Side-chain replacements in a minibinder against YbeY

The target is endoribonuclease YbeY from Bdellovibrionales.

Target sequence: MEVLIVNESKHAAPRKFIQTWMQLVVTELKRKKVLKAEQARRELTLVFLDKKPAQKINMEFRGKNYATDVLSFDSMDPGSLGELVLCPEVLKRQSKEHGLTYQQELGYMLLHGVLHLLGYDHETSEAEALEMFGIQDAAFEVLLKKVSAK

Starting minibinder: MSEEEKKELEEMVKDLEEAIKEAEETGEKIEVALFAIEKRKDANGKERKHNHASIRFLSAEKLKKLKKRLKELYKKGFDEDSDELRVTVNPR

Modelled complex:
Amino acid sequence: MEVLIVNESKHAAPRKFIQTWMQLVVTELKRKKVLKAEQARRELTLVFLDKKPAQKINMEFRGKNYATDVLSFDSMDPGSLGELVLCPEVLKRQSKEHGLTYQQELGYMLLHGVLHLLGYDHETSEAEALEMFGIQDAAFEVLLKKVSAK
Amino acid sequence: MSEEEKKELEEMVKDLEEAIKEAEETGEKIEVALFAIEKRKDANGKERKHNHASIRFLSAEKLKKLKKRLKELYKKGFDEDSDELRVTVNPR
């Protein structure tokens, strides 16, 4: 999976971590037969925004002024898996709340966003939510162990 | 449920019903914007509050499930700890 990083935030994007993590995500999700070979060849776009630009996008959906942890865009382009929009300021705050490092929180959100782009969801029913979060939790545990051993 | 919440639900349900009909007639997926706030436990066993927005292409079957879920959430009402869901059909 080719990963394109577009950093329009004032915070540095951890490019080496992202490349390593996404390789591990692709390998693990293929092993679980969650990610098809065709999808693994698609391009994933990651966009990092500061808090205000991220909040502006959310205003269009609900008229409330808060930034999302992740925003995902499905793609009609067969060469693209889609786009994930992330806010470093939100991730930093959430990592502290969750007892994770910034990179671990980013890794969690990348995994979560990829599952969304693969068609998993947690919005339409409890059964689908249990399936998605079950895959996510098992994969995240494995990936954290692998990235820590390096 | 407040008068404002009733209007919001009625508008979203009407839009979803029209989208379901279109999806069934054409066999095509419908573009929607979803905004969701949800609580679940993370890998460390701590509760997490997810604040996710997405642009999705949904089948008639998924749109029906979304409509049902939306009605369930509005019936329960919203506070700071409640799950929330908002749907915009054809968000362009």

All structures and binding effects described here are computed predictions, and none has been measured.

The first step makes the replacement R69Y in the binder's second helix, where Arg69 rests against target Thr124. The predicted binding verdict on R69Y is an improvement. Tyr69 lies along target Glu123, Thr124 and Ser125, and its broad ring probably covers this loop better than a flexible arginine does. This variant becomes the working design.

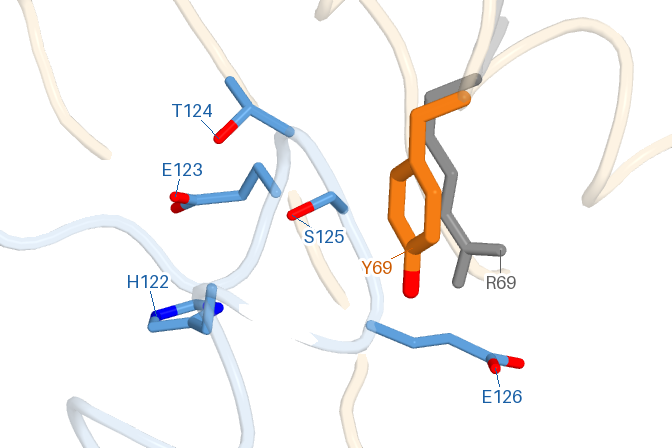
R69Y beside target Glu123, Thr124 and Ser125, with the old side chain gray, the new one orange and target residues blue. The close-ups each come from a single predicted structure, whose polar contacts are dashed; the text counts only contacts that most of the models share.

The next step combines F35H and L66N. Phe35, on the binder's first strand, touches target Phe61, Arg62 and Gly63, while Leu66, on its second helix, grazes target Glu123 and Thr124. Assessed with both, the binder is predicted to perform about like the working design. His35 meets target Arg62 and Tyr66, and Asn66 meets target Thr124 and Ser125. Gains and losses may cancel, and neither replacement is kept.

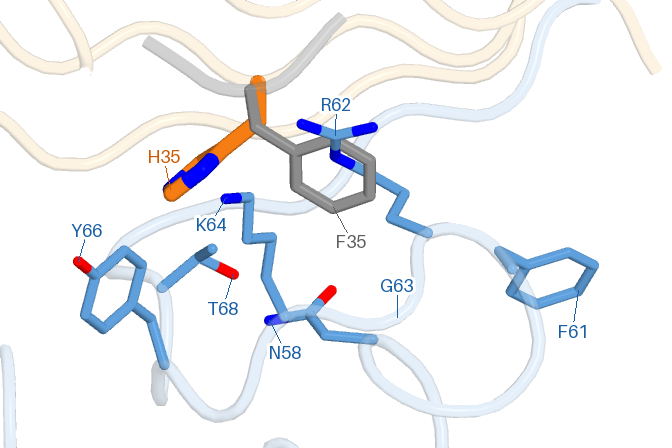
F35H near target Phe61, Arg62, Gly63 and Tyr66.

R48M and H50Q alter the binder's second strand. Arg48 lies against target His98 and Tyr108 and forms a salt bridge with Glu105, while His50 hydrogen-bonds to target Asp69 and touches Tyr108. Per the model, the pair probably lowers affinity sharply. No reliable bound arrangement emerges, so there are no new contacts to read. Losing the salt bridge is one plausible cause.

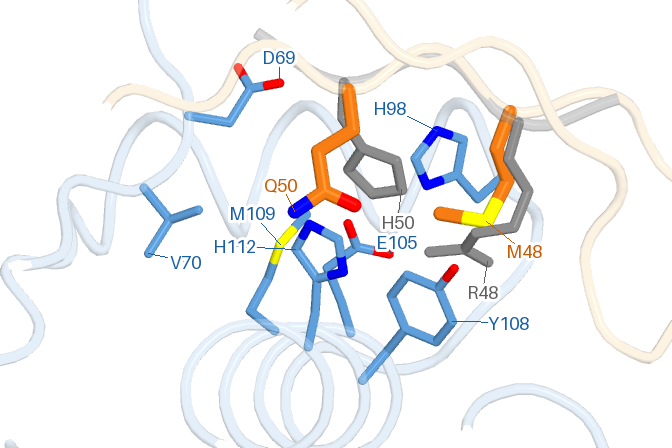
R48M and H50Q with target Asp69, His98, Glu105 and Tyr108.

R48N and P91M change the same arginine and binder Pro91, a loop residue resting on target Phe61. Predicted binding with this pair worsens greatly. Again the binder cannot be placed with confidence. Asparagine is short and neutral, so it is unlikely to stand in for arginine, though P91M may also contribute.

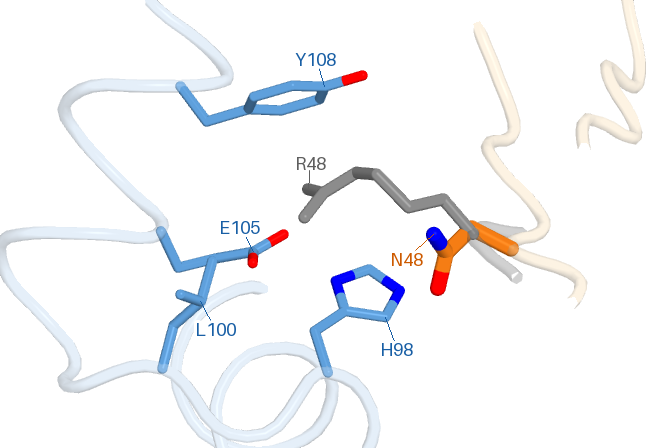
R48N with target His98, Glu105 and Tyr108.

R48K, made alone, puts another positive side chain at the position facing target His98, Glu105 and Tyr108. The mutant is expected to bind far less avidly than the working design. Lys48 only brushes target Glu97, and binder Arg40 leaves target Tyr108 and Phe133 for His98 and Glu105. Charge alone seems insufficient, and the site probably needs arginine's reach and flat guanidinium group.

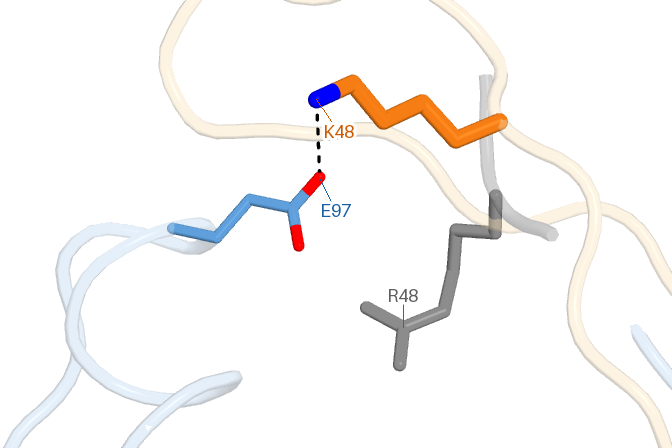
R48K near target Glu97, with the old binder overlaid on the new pose.

L85R replaces a leucine on the binder's third strand that touches target Glu123. Its modelled effect on binding is a probable impairment. Arg85 gains a salt bridge with target Glu126 and a hydrogen bond to the His122 backbone, but binder His52 loses its hold on that histidine. The new links may come at the expense of more useful ones.

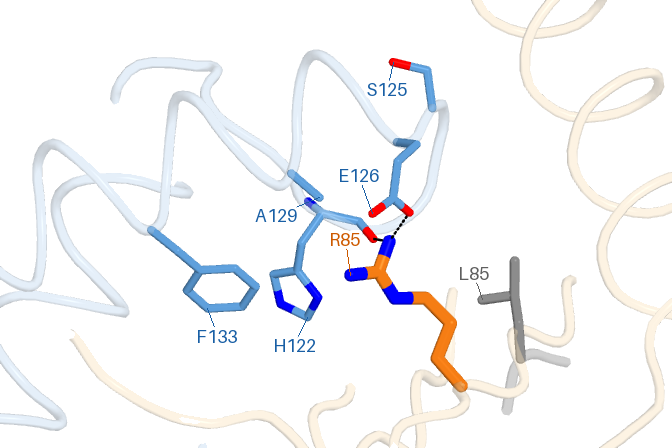
L85R near target His122 and Glu126, with the old binder overlaid on the new pose.

R40Q and E47D follow. On the binder's first strand, Arg40 hydrogen-bonds to target Tyr108, lies against Phe133 and pairs with Asp137. On its second, Glu47 skims target His98. Assessed with both, the binder is predicted to underperform the working design. Gln40 keeps target Tyr108 and Phe133 and adds a hydrogen bond to Gln136, while Asp47 makes no lasting contact. The missing salt bridge is a likely cost, though the replacements are not separated.

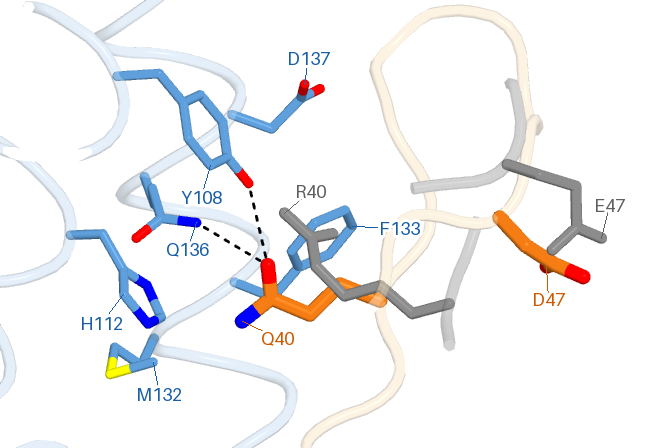
R40Q and E47D, with target Tyr108, Phe133, Gln136 and Asp137.

P91K changes, on its own, the binder proline that sits against target Phe61. Predicted binding with P91K comes out worse. Lys91 finds no stable partner, and binder His52 shifts away from target His122. A compact, rigid ring probably suits the aromatic surface better than a mobile, charged chain.

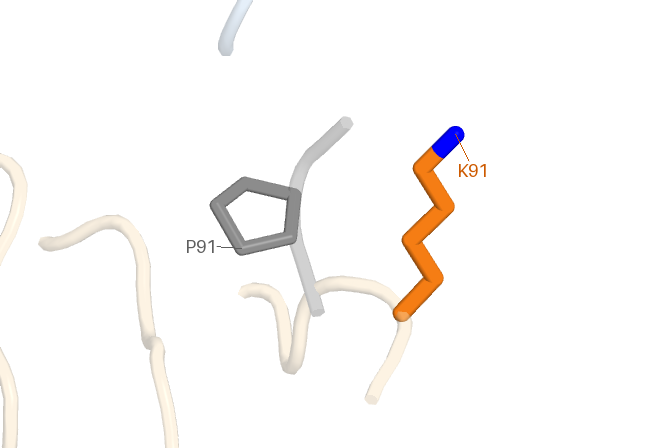
P91K, with the old binder overlaid on the new pose and no target residue close enough to draw.

A53N falls on the binder's second strand, where the Ala53 backbone hydrogen-bonds to the backbone of target Val70 and Ser72. Per the model, A53N probably lowers affinity. Asn53 keeps that pairing but adds no contact, and its neighbor His52 loses target His122. A larger polar side chain may be hard to accommodate where the strands meet.

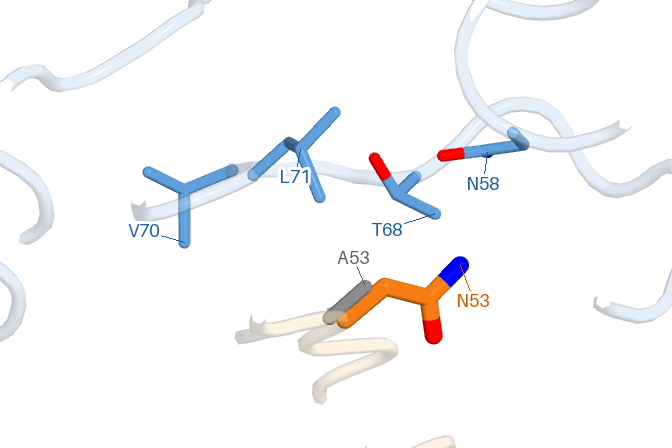
A53N near target Asn58, Val70 and Leu71.

K46R and I55V lie toward opposite ends of that strand. Lys46 scarcely reaches target His98, while Ile55 touches target Phe61, Leu71 and Phe73 and pairs its backbone with Ser72 and Asp74. Computed binding with the pair improves. Arg46 settles against target His98, Val55 keeps everything except the Leu71 contact, and binder Asn44 gains a hydrogen bond to target Glu141. Either arginine's reach or valine's smaller bulk could help the binder seat. Both join the working design.

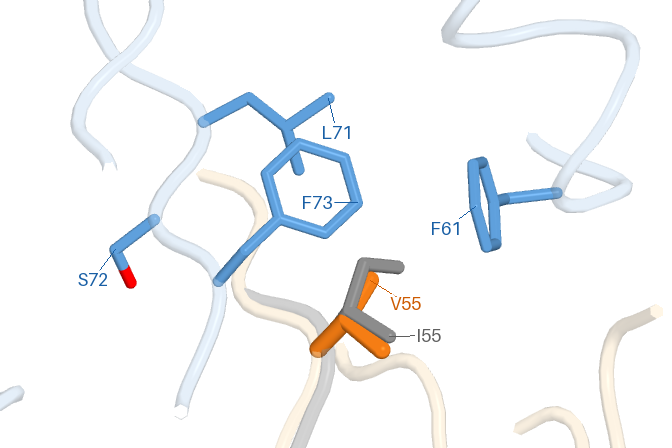
I55V beside target Phe61, Leu71, Ser72 and Phe73.

R46M and H52K replace that new arginine beside target His98, and binder His52, which rests against target His112 and His122. The double mutant is expected to bind much less avidly than the working design. Met46 still touches target His98, and Lys52 hydrogen-bonds to target His112 and His122, so their contacts do not explain the drop. Burying a positive charge among histidines may be costly.

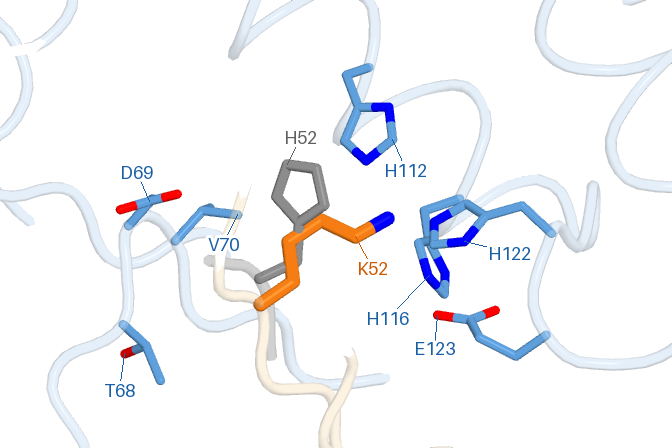
H52K among target Val70, His112, His116 and His122.

Y69I replaces the binder tyrosine that spans target Glu123, Thr124 and Ser125. The modelled effect on binding is a probable large impairment. Ile69 reaches only target Thr124, and binder Leu34 loses target Glu123. Arginine here also reaches only Thr124, which suggests that the ring's coverage matters more than hydrophobicity alone.

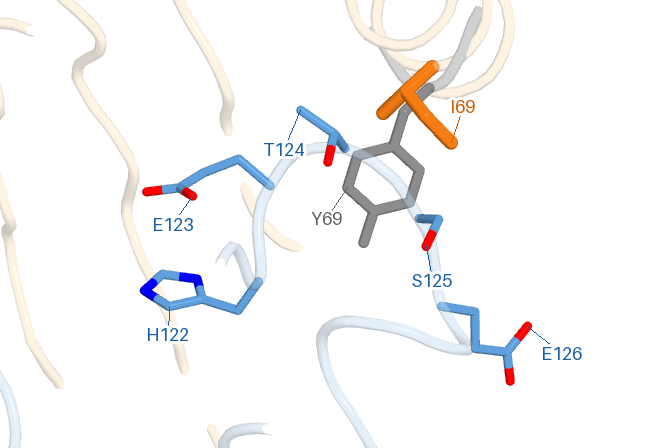
Y69I beside target Glu123, Thr124 and Ser125.

R40I and A53N change the binder arginine that engages target Tyr108, Phe133 and Asp137, and the alanine paired with target Val70 and Ser72. The predicted verdict for the pair is much weaker binding. Ile40 retains only target Phe133, while Asn53 keeps its pairing and adds target Asn58 and Leu71. Since A53N alone costs less in the earlier design, losing arginine's polar links probably adds to the damage.

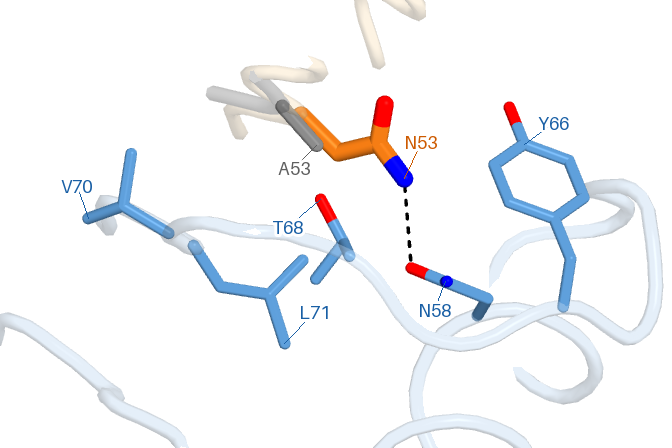
A53N with target Asn58, Tyr66, Val70 and Leu71.

A53Q and K65E change the same alanine and binder Lys65, which lightly touches target Thr124 and Glu128 from the second helix. Assessed with both, the binder is predicted to fall short of the working design. Gln53 lies against target Asn58 and Leu71, and Glu65 brings a negative charge close to target Glu128. Repulsion, crowding at the paired strands, or both could be responsible.

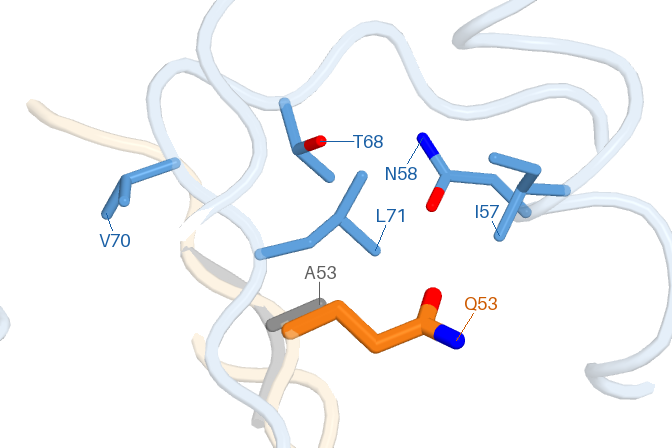
A53Q near target Asn58, Val70 and Leu71.

F35Y and N44H replace binder Phe35, now against target Phe61 and Gly63, and the loop asparagine bonded to target Glu141. Per the model, the pair probably reduces affinity. His44 preserves the asparagine's contacts, whereas Tyr35 moves to target Arg62, Tyr66 and Thr68. His35 makes a similar move in an earlier pair at no net cost, so the contacts leave the cause unclear.

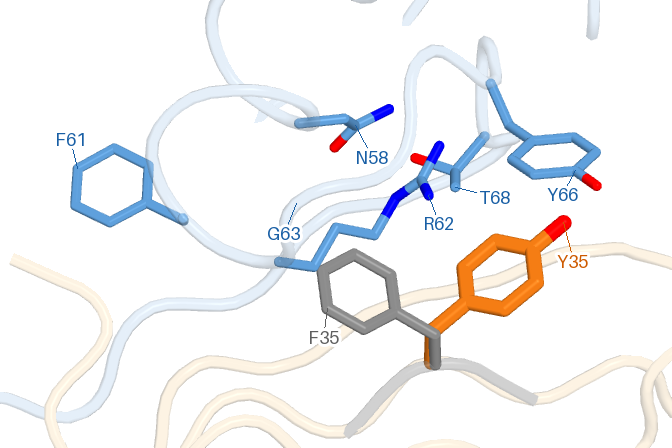
F35Y near target Phe61, Arg62, Tyr66 and Thr68.

D42N and N51F come next. Asp42, on the binder's first strand, sits near the like charge of target Glu141. Asn51, on its second, touches target Tyr66 and pairs its backbone with Asp69. Predicted binding with these replacements worsens greatly, and no dependable complex is obtained. Removing a repulsion would ordinarily help, so the bulky ring beside the backbone pairing is the likelier, though unproven, cause.

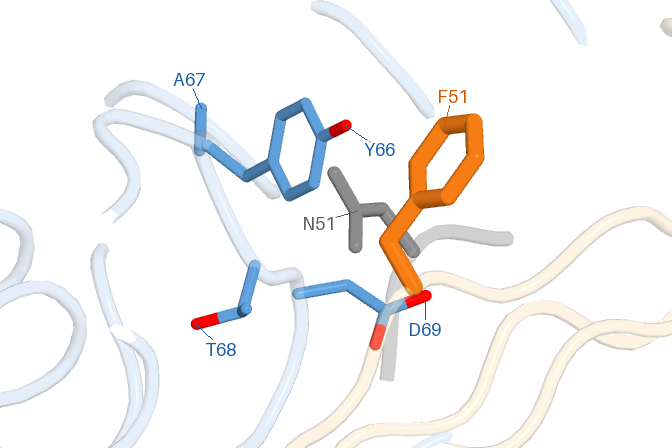
N51F beside target Tyr66, Ala67, Thr68 and Asp69.

K62Q replaces a lysine on the binder's second helix that forms salt bridges with target Asp121 and Glu128. The mutant is expected to bind far less avidly than the working design. Gln62 holds no persistent contact, and binder Leu34 and Phe35 lose contacts too. The lysine's charge probably anchors the helix to this acidic patch.

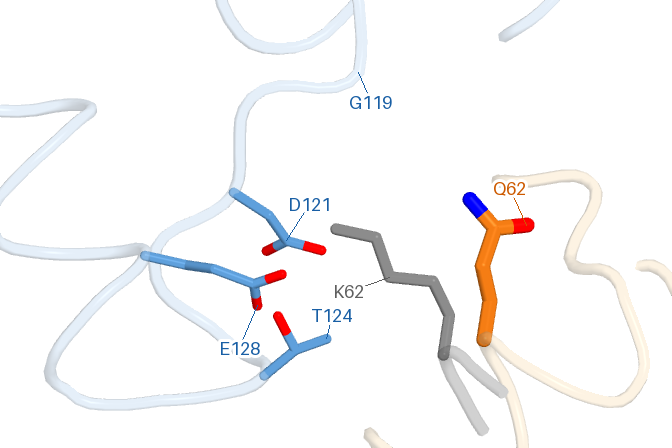
K62Q near target Asp121 and Glu128.

H52D and R56K both lie on the binder's second strand. His52 rests against target His112 and His122. Arg56 forms salt bridges with target Asp74 and Asp121, touches His116 and bonds to its backbone. The modelled effect on binding is a probable improvement. Asp52 hydrogen-bonds to target His112, His116 and His122, despite the nearby negative Glu123. Lys56 gives up the salt bridges but bonds to target His116 and the Tyr120 backbone. A small carboxylate plausibly suits the histidine cluster, although neither replacement is tested alone. Both are kept.

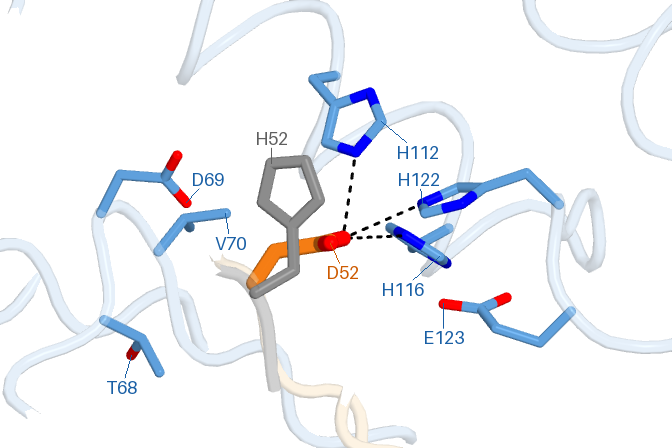
H52D among target His112, His116, His122 and Glu123.

The best design overall carries K46R, H52D, I55V, R56K and R69Y, and is predicted to bind far better than the starting minibinder, with a confidently modelled interface.

Final sequence: MSEEEKKELEEMVKDLEEAIKEAEETGEKIEVALFAIEKRKDANGRERKHNDASVKFLSAEKLKKLKKYLKELYKKGFDEDSDELRVTVNPR

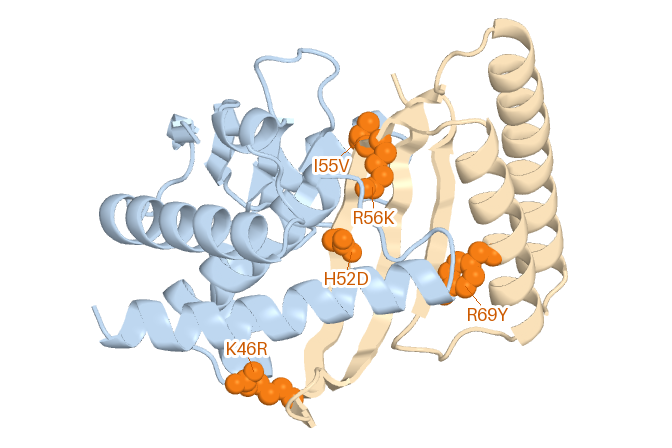
The final complex, with the target pale blue, the binder pale orange and the side chains that differ from the start as orange spheres.

The predictions favor a binder strand that pairs with the target backbone from Asp69 to Asp74, using Asn51, a small Ala53 and a compact hydrophobic Val55 against target Phe61 and Phe73. Around it they favor positive anchors: Arg48 at target His98, Glu105 and Tyr108, Lys62 at target Asp121 and Glu128, and probably Arg40 at target Tyr108 and Asp137. They also prefer a broad tyrosine ring at binder position 69 over the loop around target Thr124, leucine at 85 and proline at 91. Binder Asp52 in the target's histidine cluster is supported only together with Lys56, and Val55 only together with Arg46.

The predictions argue against replacing binder Arg48, even with lysine, neutralizing Lys62, trading Tyr69 for a smaller aliphatic residue, putting a larger polar side chain at 53, or adding positive charge at 85 or 91. On the weaker evidence of paired replacements, they also disfavor lysine at binder position 52, a bulky ring at 51 and an acid at 65.